# Mutating a minibinder against an Acinetobacter SoxZ domain protein

The surface this binder covers is made mostly of strands, with adjoining loops and the beginning of a helix. It belongs to a SoxZ domain-containing sulphur oxidation protein from Acinetobacter. Every structure and binding outcome here is computed, not measured.

Target sequence: MSQLIFKAKLLDILTSVGDKGELKMRLVFKSQKYDKGLDEIVPCSQNVSVISDHHHMKDFYMSFKGREIYLPVELSTQMNGMNIFYKTTGDGKPLQLEEKAVKAA

Starting binder, 78 residues: NSEEFKKMSEEELEEMMAESADKVEDIIREVVKNNPEVVDIDPQEAYLVKDGKVGPGIALTLNDEEGKPVKDVVVELN

Predicted starting complex, target first:
Amino acid sequence: MSQLIFKAKLLDILTSVGDKGELKMRLVFKSQKYDKGLDEIVPCSQNVSVISDHHHMKDFYMSFKGREIYLPVELSTQMNGMNIFYKTTGDGKPLQLEEKAVKAA
Amino acid sequence: NSEEFKKMSEEELEEMMAESADKVEDIIREVVKNNPEVVDIDPQEAYLVKDGKVGPGIALTLNDEEGKPVKDVVVELN
């Protein structure tokens, strides 16, 4: 099984309350799209749904606003493919490359 | 498991994606050709970790006239 890792700039963390009172949370990433009619790349956003196991991490994600991160994601489908979205996976944390880890002095 | 990814340098990751960049345009055009109902495509640079190896990829979200996602395709760029 392959793991998918997005490389993107985190713009915002949005929360809402669902119909049954449940917390919903999304990460909003800066992205681009190819517009077929214009034959151009134009700016857009890409959402990643934060699964409930990771809802406690809101302040952690906020610390990454404006920064480009490497985020593990999983594609989810529901209702026979009618609800297609990316979601957080694993421990929900952006990956830190070993070369950039701060050494203890 | 992302252990192999963390061992990569940022330079290696950027080179890997840059070497595959020409393939991205060809893939987008092929997807547009094969999906005439699609009016825009959201390409997202991504890395794939498969069998302990890190490779370049691209996640494409194909959208209809109303901007609704109708299909997602993940492509290995090798």

Each step mutates the reference, the best binder so far, which stays in place unless a variant beats it.

## Step 1: L to F at position 13, L to M at position 48

Do these mutations compromise recognition of the target?

Result: Yes, predicted recognition is severely compromised. In the reference, helix residue L13 rests against target Y70 and L97, and strand residue L48 against target L4. The variant cannot be placed reliably. Either replacement might fit poorly despite being hydrophobic.

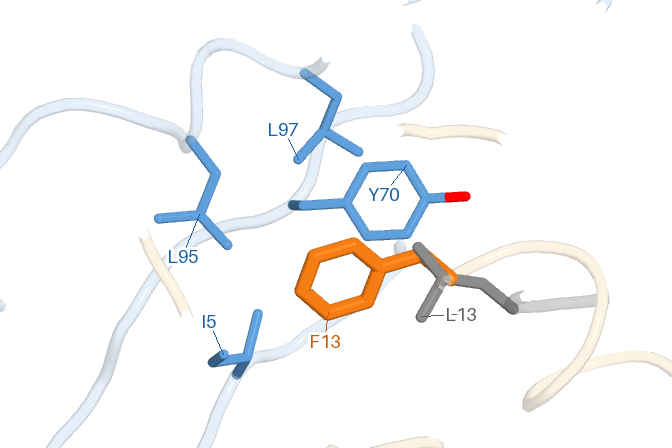
L to F at position 13 near target I5, Y70, L95 and L97, with the old side chain gray, the new one orange and target residues blue. Each close-up shows one of several predicted models, with close polar atoms joined by dashes; the text goes by what most predictions agree on, which may be fewer bonds.

## Step 2: K to R at position 6

Which binds more strongly, this variant or the reference?

Result: Neither; they look equivalent in the prediction. This first-helix residue keeps its backbone hydrogen bond to target E98, which needs no particular side chain. Arginine adds packing against target Q96 without evident benefit.

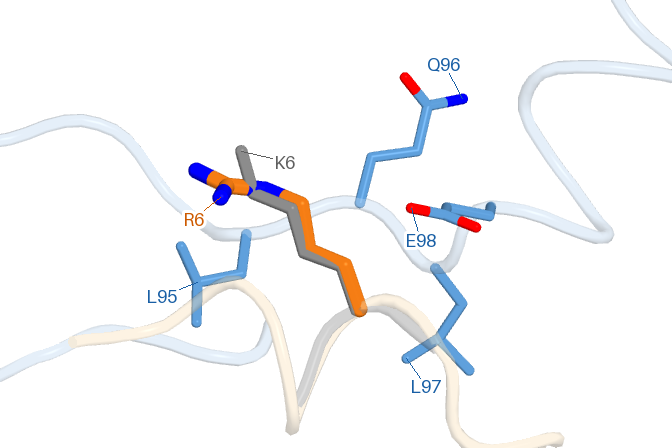
K to R at position 6, with target L95, Q96, L97 and E98.

## Step 3: L to K at position 13, E to D at position 14

Would you expect these second-helix mutations to loosen the binder's hold?

Result: Yes, the modelled hold loosens greatly, and no dependable pose emerges. Lysine brings charge to where leucine meets target Y70 and L97, while the shorter aspartate may strain E14's salt bridge to target K7. Either could be responsible.

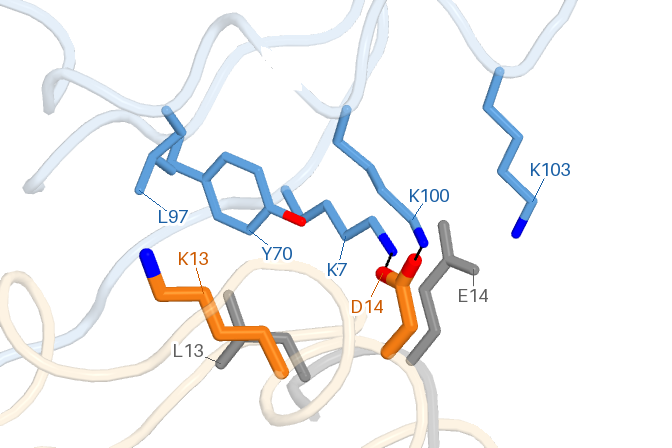
L to K at position 13 and E to D at position 14, with target K7, Y70, L97, K100 and K103.

## Step 4: F to W at position 5, E to V at position 45

Is it true that this pair would leave binding unaffected?

Result: No, predicted binding drops, and the variant's placement is uncertain. Helix residue F5 nestles among target I5, Y70, L95 and L97, where tryptophan may be too bulky. Strand residue E45 bonds to target K7 backbone to backbone, and its replacement could also contribute.

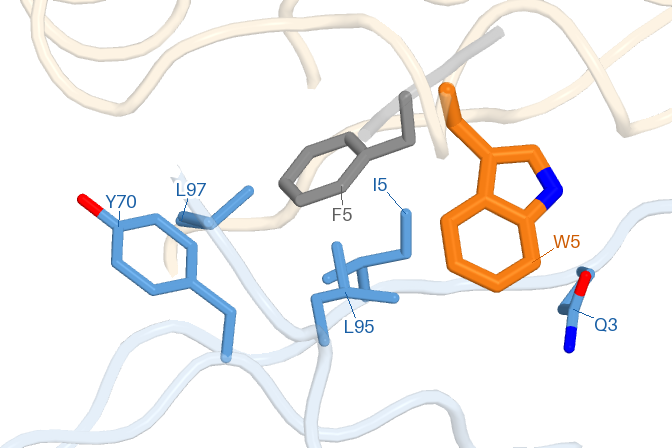
F to W at position 5, with target Q3, I5, Y70, L95 and L97.

## Step 5: V to H at position 49

Is this variant a weaker or stronger partner for the target?

Result: Much weaker, the model suggests. V49, in the first strand, shares a backbone hydrogen bond with target Q3. Histidine yields no trustworthy pose, perhaps because it supports that pairing less well than strand-favoring valine.

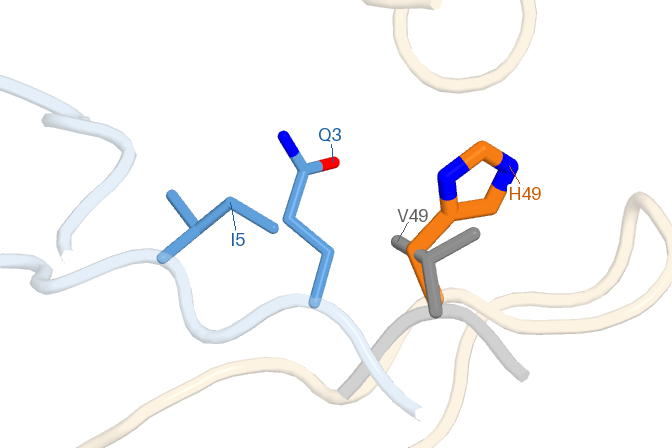
V to H at position 49, with target Q3 and I5.

## Step 6: I to V at position 41

Does shortening this side chain compromise recognition?

Result: No, predicted recognition is unaffected. The backbone hydrogen bond to target Y34 persists, and both residues are beta-branched, a shape suited to this strand position.

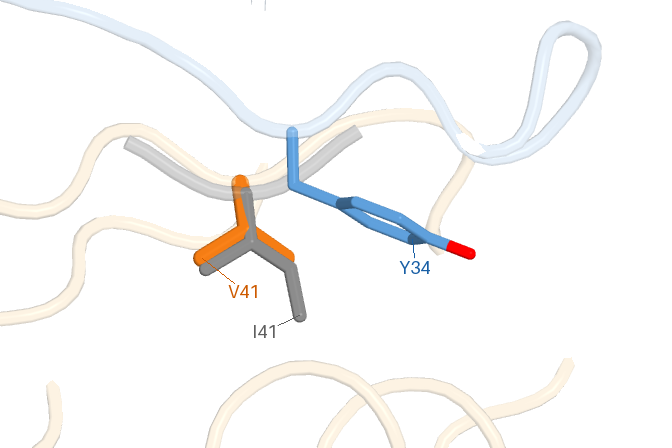
I to V at position 41, with target Y34.

## Step 7: T to S at position 61

Rank the serine variant against the reference: which binds more strongly?

Result: Neither is predicted to have the edge. Both second-strand residues only graze target Q46 and Y86, so the lost methyl group probably contributes little.

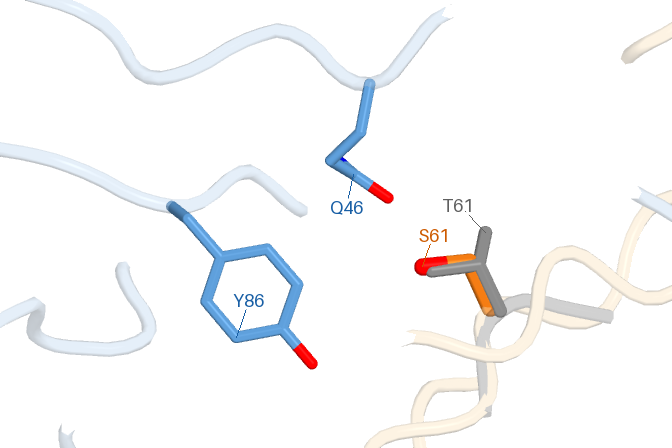
T to S at position 61, with target Q46 and Y86.

## Step 8: I to V at position 28, A to F at position 46

Would you expect this pair to loosen the binder's hold?

Result: No, the computed hold is essentially unchanged. Helix position 28 still touches target Y34. On the strand, phenylalanine extends alanine's contact with target L4 to F6, V73 and Y86. However, binder Q44 loses its hydrogen bond to target K7, and binder V74 leaves target L4, so gains and losses may cancel.

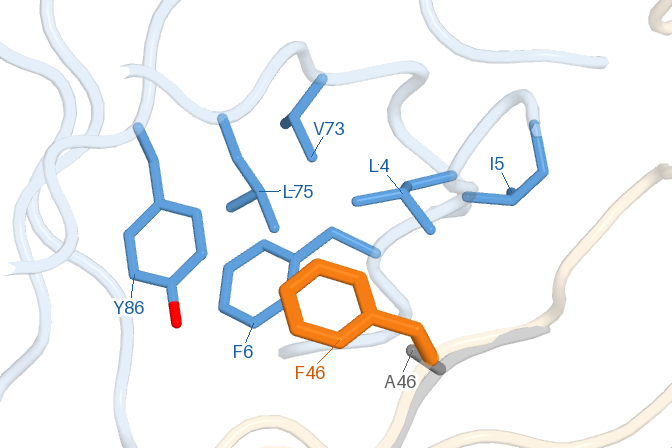
A to F at position 46, with target L4, I5, F6, V73, L75 and Y86.

## Step 9: E to M at position 10, V to I at position 74

Is it true that binding would be unaffected?

Result: No, binding is predicted to fall, with no reliable pose. Methionine cannot keep helix residue E10's salt bridge to target K100, and isoleucine may crowd target L4, which strand residue V74 touches. Their effects cannot be separated.

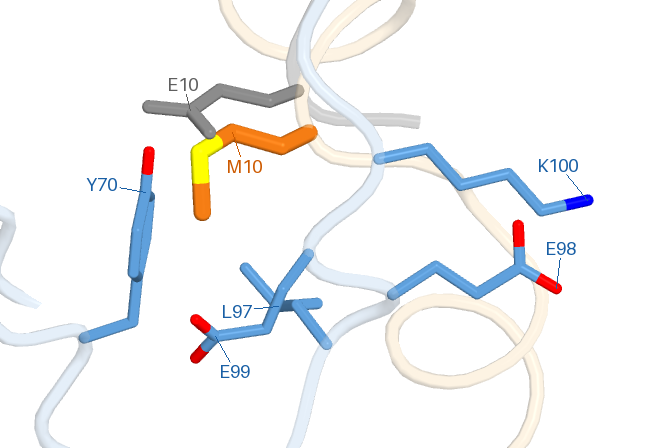
E to M at position 10, with target Y70, L97, E98, E99 and K100.

## Step 10: S to T at position 2, V to I at position 32

Is this variant a weaker or stronger partner?

Result: Stronger, by prediction, and it becomes the reference. Both helix positions gain a methyl group. Threonine stays against target L95 but loses serine's hydrogen bond to target Q3, while isoleucine keeps valine's contacts with target Y34 and K36. Snugger packing is plausible, though the contacts show no clear cause.

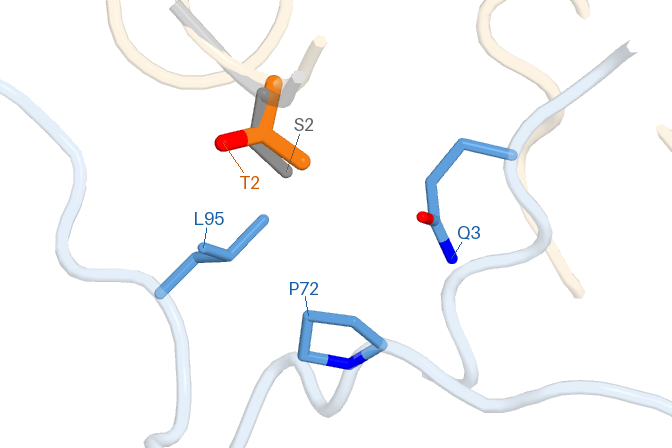
S to T at position 2, with target Q3, P72 and L95.

## Step 11: V to R at position 70

Does this third-strand mutation compromise recognition?

Result: No, modelled recognition is about the same. Valine has no consistent target contact and arginine merely brushes target I84, suggesting a peripheral site. Binder E45 regains its backbone bond to target K7, without a clear benefit.

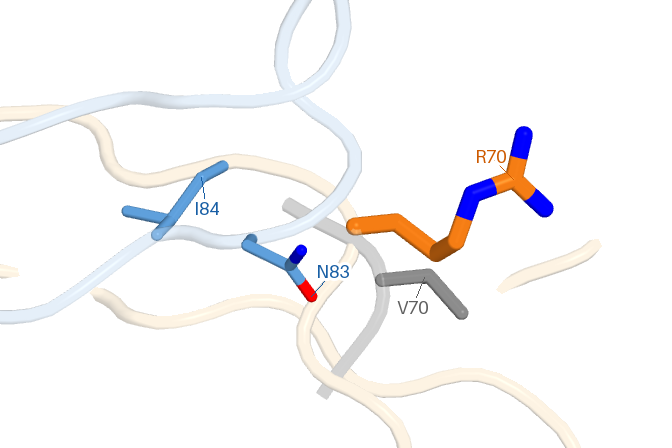
V to R at position 70, with target N83 and I84.

## Step 12: E to R at position 10, D to N at position 42, T to I at position 61

Which binds more strongly, this variant or the reference?

Result: The variant is predicted to be stronger, and all three mutations carry forward. Position 10 gives up its salt bridge to target K100 but escapes the like charge of target E99 and hydrogen-bonds to target Y70. Strand position 42 remains in only light contact. Isoleucine at 61 packs against target L75, I84 and Y86, a hydrophobic patch that threonine hardly reaches. Binder Y47 also gains contact with target Y70, while Q44 loses its bond to target K7. No single mutation can take the credit.

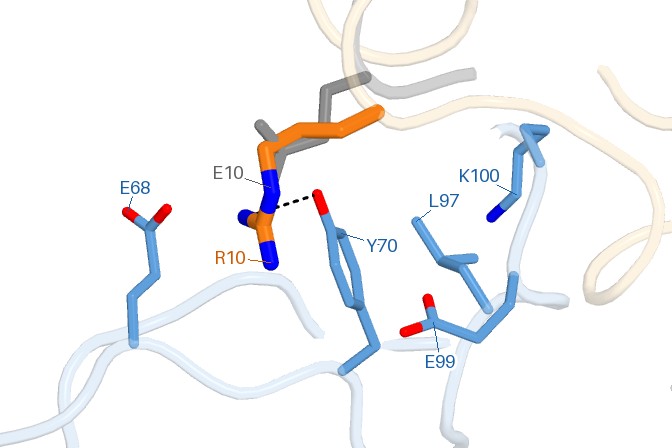
E to R at position 10, with target E68, Y70, L97, E99 and K100.

## Step 13: D to S at position 40

Would you expect this first-strand mutation to loosen the hold?

Result: No, it tightens the predicted hold and is kept. Serine still touches target K33 but forfeits the salt bridge. Binder P43 trades packing on K33 for a backbone hydrogen bond to target S31, and binder Q44 recovers its bond to target K7. A small neutral residue may let the strand settle better.

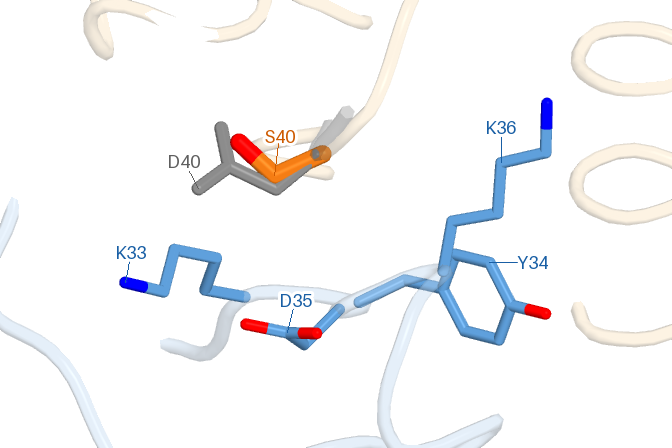
D to S at position 40, with target K33, Y34, D35 and K36.

## Step 14: V to A at position 49

Is it true that alanine would leave binding unaffected?

Result: No, computed binding drops. The backbone bond to target Q3 survives and binder R10 gains contact with target L97, so the contacts do not explain the loss. Like histidine, alanine may stabilize the strand less well than valine.

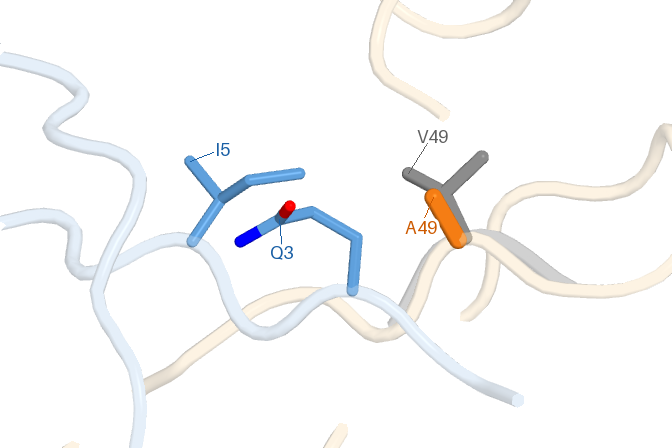
V to A at position 49, with target Q3 and I5.

## Step 15: P to I at position 43

Is the isoleucine variant a weaker or stronger partner?

Result: Stronger in the model, making it the new reference. The bond to target S31 remains, joined by a backbone hydrogen bond with target Q32 and packing against target I41. Isoleucine supplies the backbone NH that proline lacks, which probably improves strand pairing. Binder V74 also returns to target L4, although binder E3 nears the like-charged target E98.

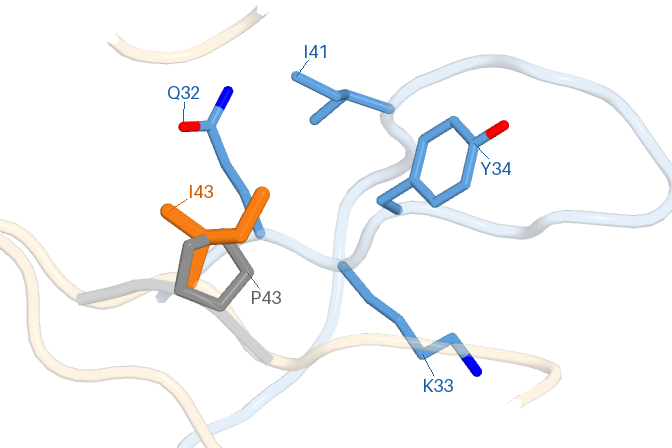
P to I at position 43, with target Q32, K33, Y34 and I41.

## Step 16: V to I at position 39, I to V at position 41, Y to W at position 47

Do these first-strand mutations compromise recognition?

Result: Yes, predicted recognition suffers badly. Their backbone bonds to target K36, Y34 and I5 persist, and tryptophan touches target K7 and Y70 as tyrosine does. Position 41 loses its packing on target Y34, and binder V74 leaves target L4. Valine at 41 is tolerated alone in step 6, which casts suspicion on the larger replacements, but that background differs and the cause remains unclear.

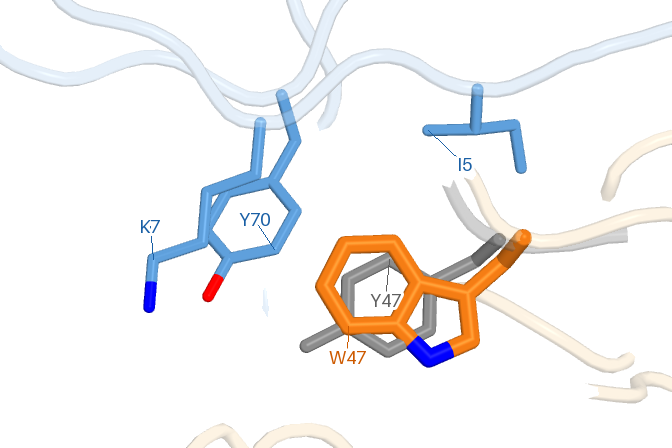
Y to W at position 47, with target I5, K7 and Y70.

## What this target wants from a binder

The best design comes from step 15 and is predicted to bind far better than the start, with a confidently modelled interface. It carries T2, R10, I32, S40, N42, I43 and I61.

Final binder: NTEEFKKMSREELEEMMAESADKVEDIIREVIKNNPEVVSINIQEAYLVKDGKVGPGIALILNDEEGKPVKDVVVELN

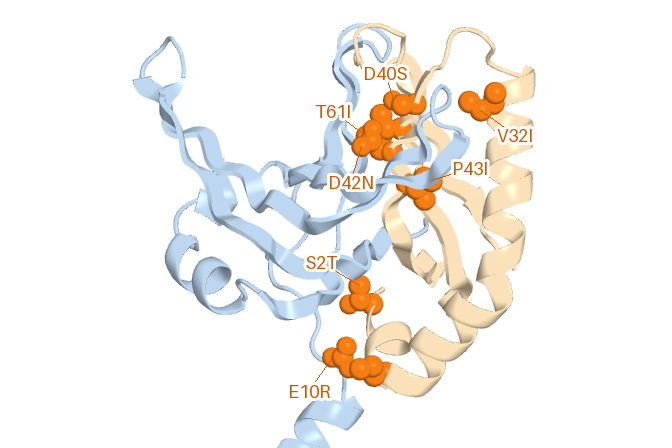
The final complex, with the target pale blue, the binder pale orange and side chains that differ from the start as orange spheres.

The predictions favor a binder strand, positions 39 to 49, that pairs through its backbone with target Q3, I5, K7, Q32, Y34 and K36. They prefer small, neutral serine over aspartate at 40, isoleucine over proline at 43, and valine over histidine or alanine at 49.

Hydrophobic side chains surround this strand. Binder F5 and L13 cover the patch around target Y70 and L97, binder L48 and V74 meet target L4, binder I28 and I32 meet target Y34, and binder I61 reaches target Y86. Binder R10 and E14 add polar links to target Y70 and K7. Support for these choices comes from contacts and combined mutations, so it is less direct.

The predictions advise caution with extra bulk at 5, 13, 39, 47 and 74, or charge at 13, though each appears only alongside other mutations. Added contact alone does not ensure better predicted binding, and a salt bridge can be worth giving up when the strands appear to pair better without it.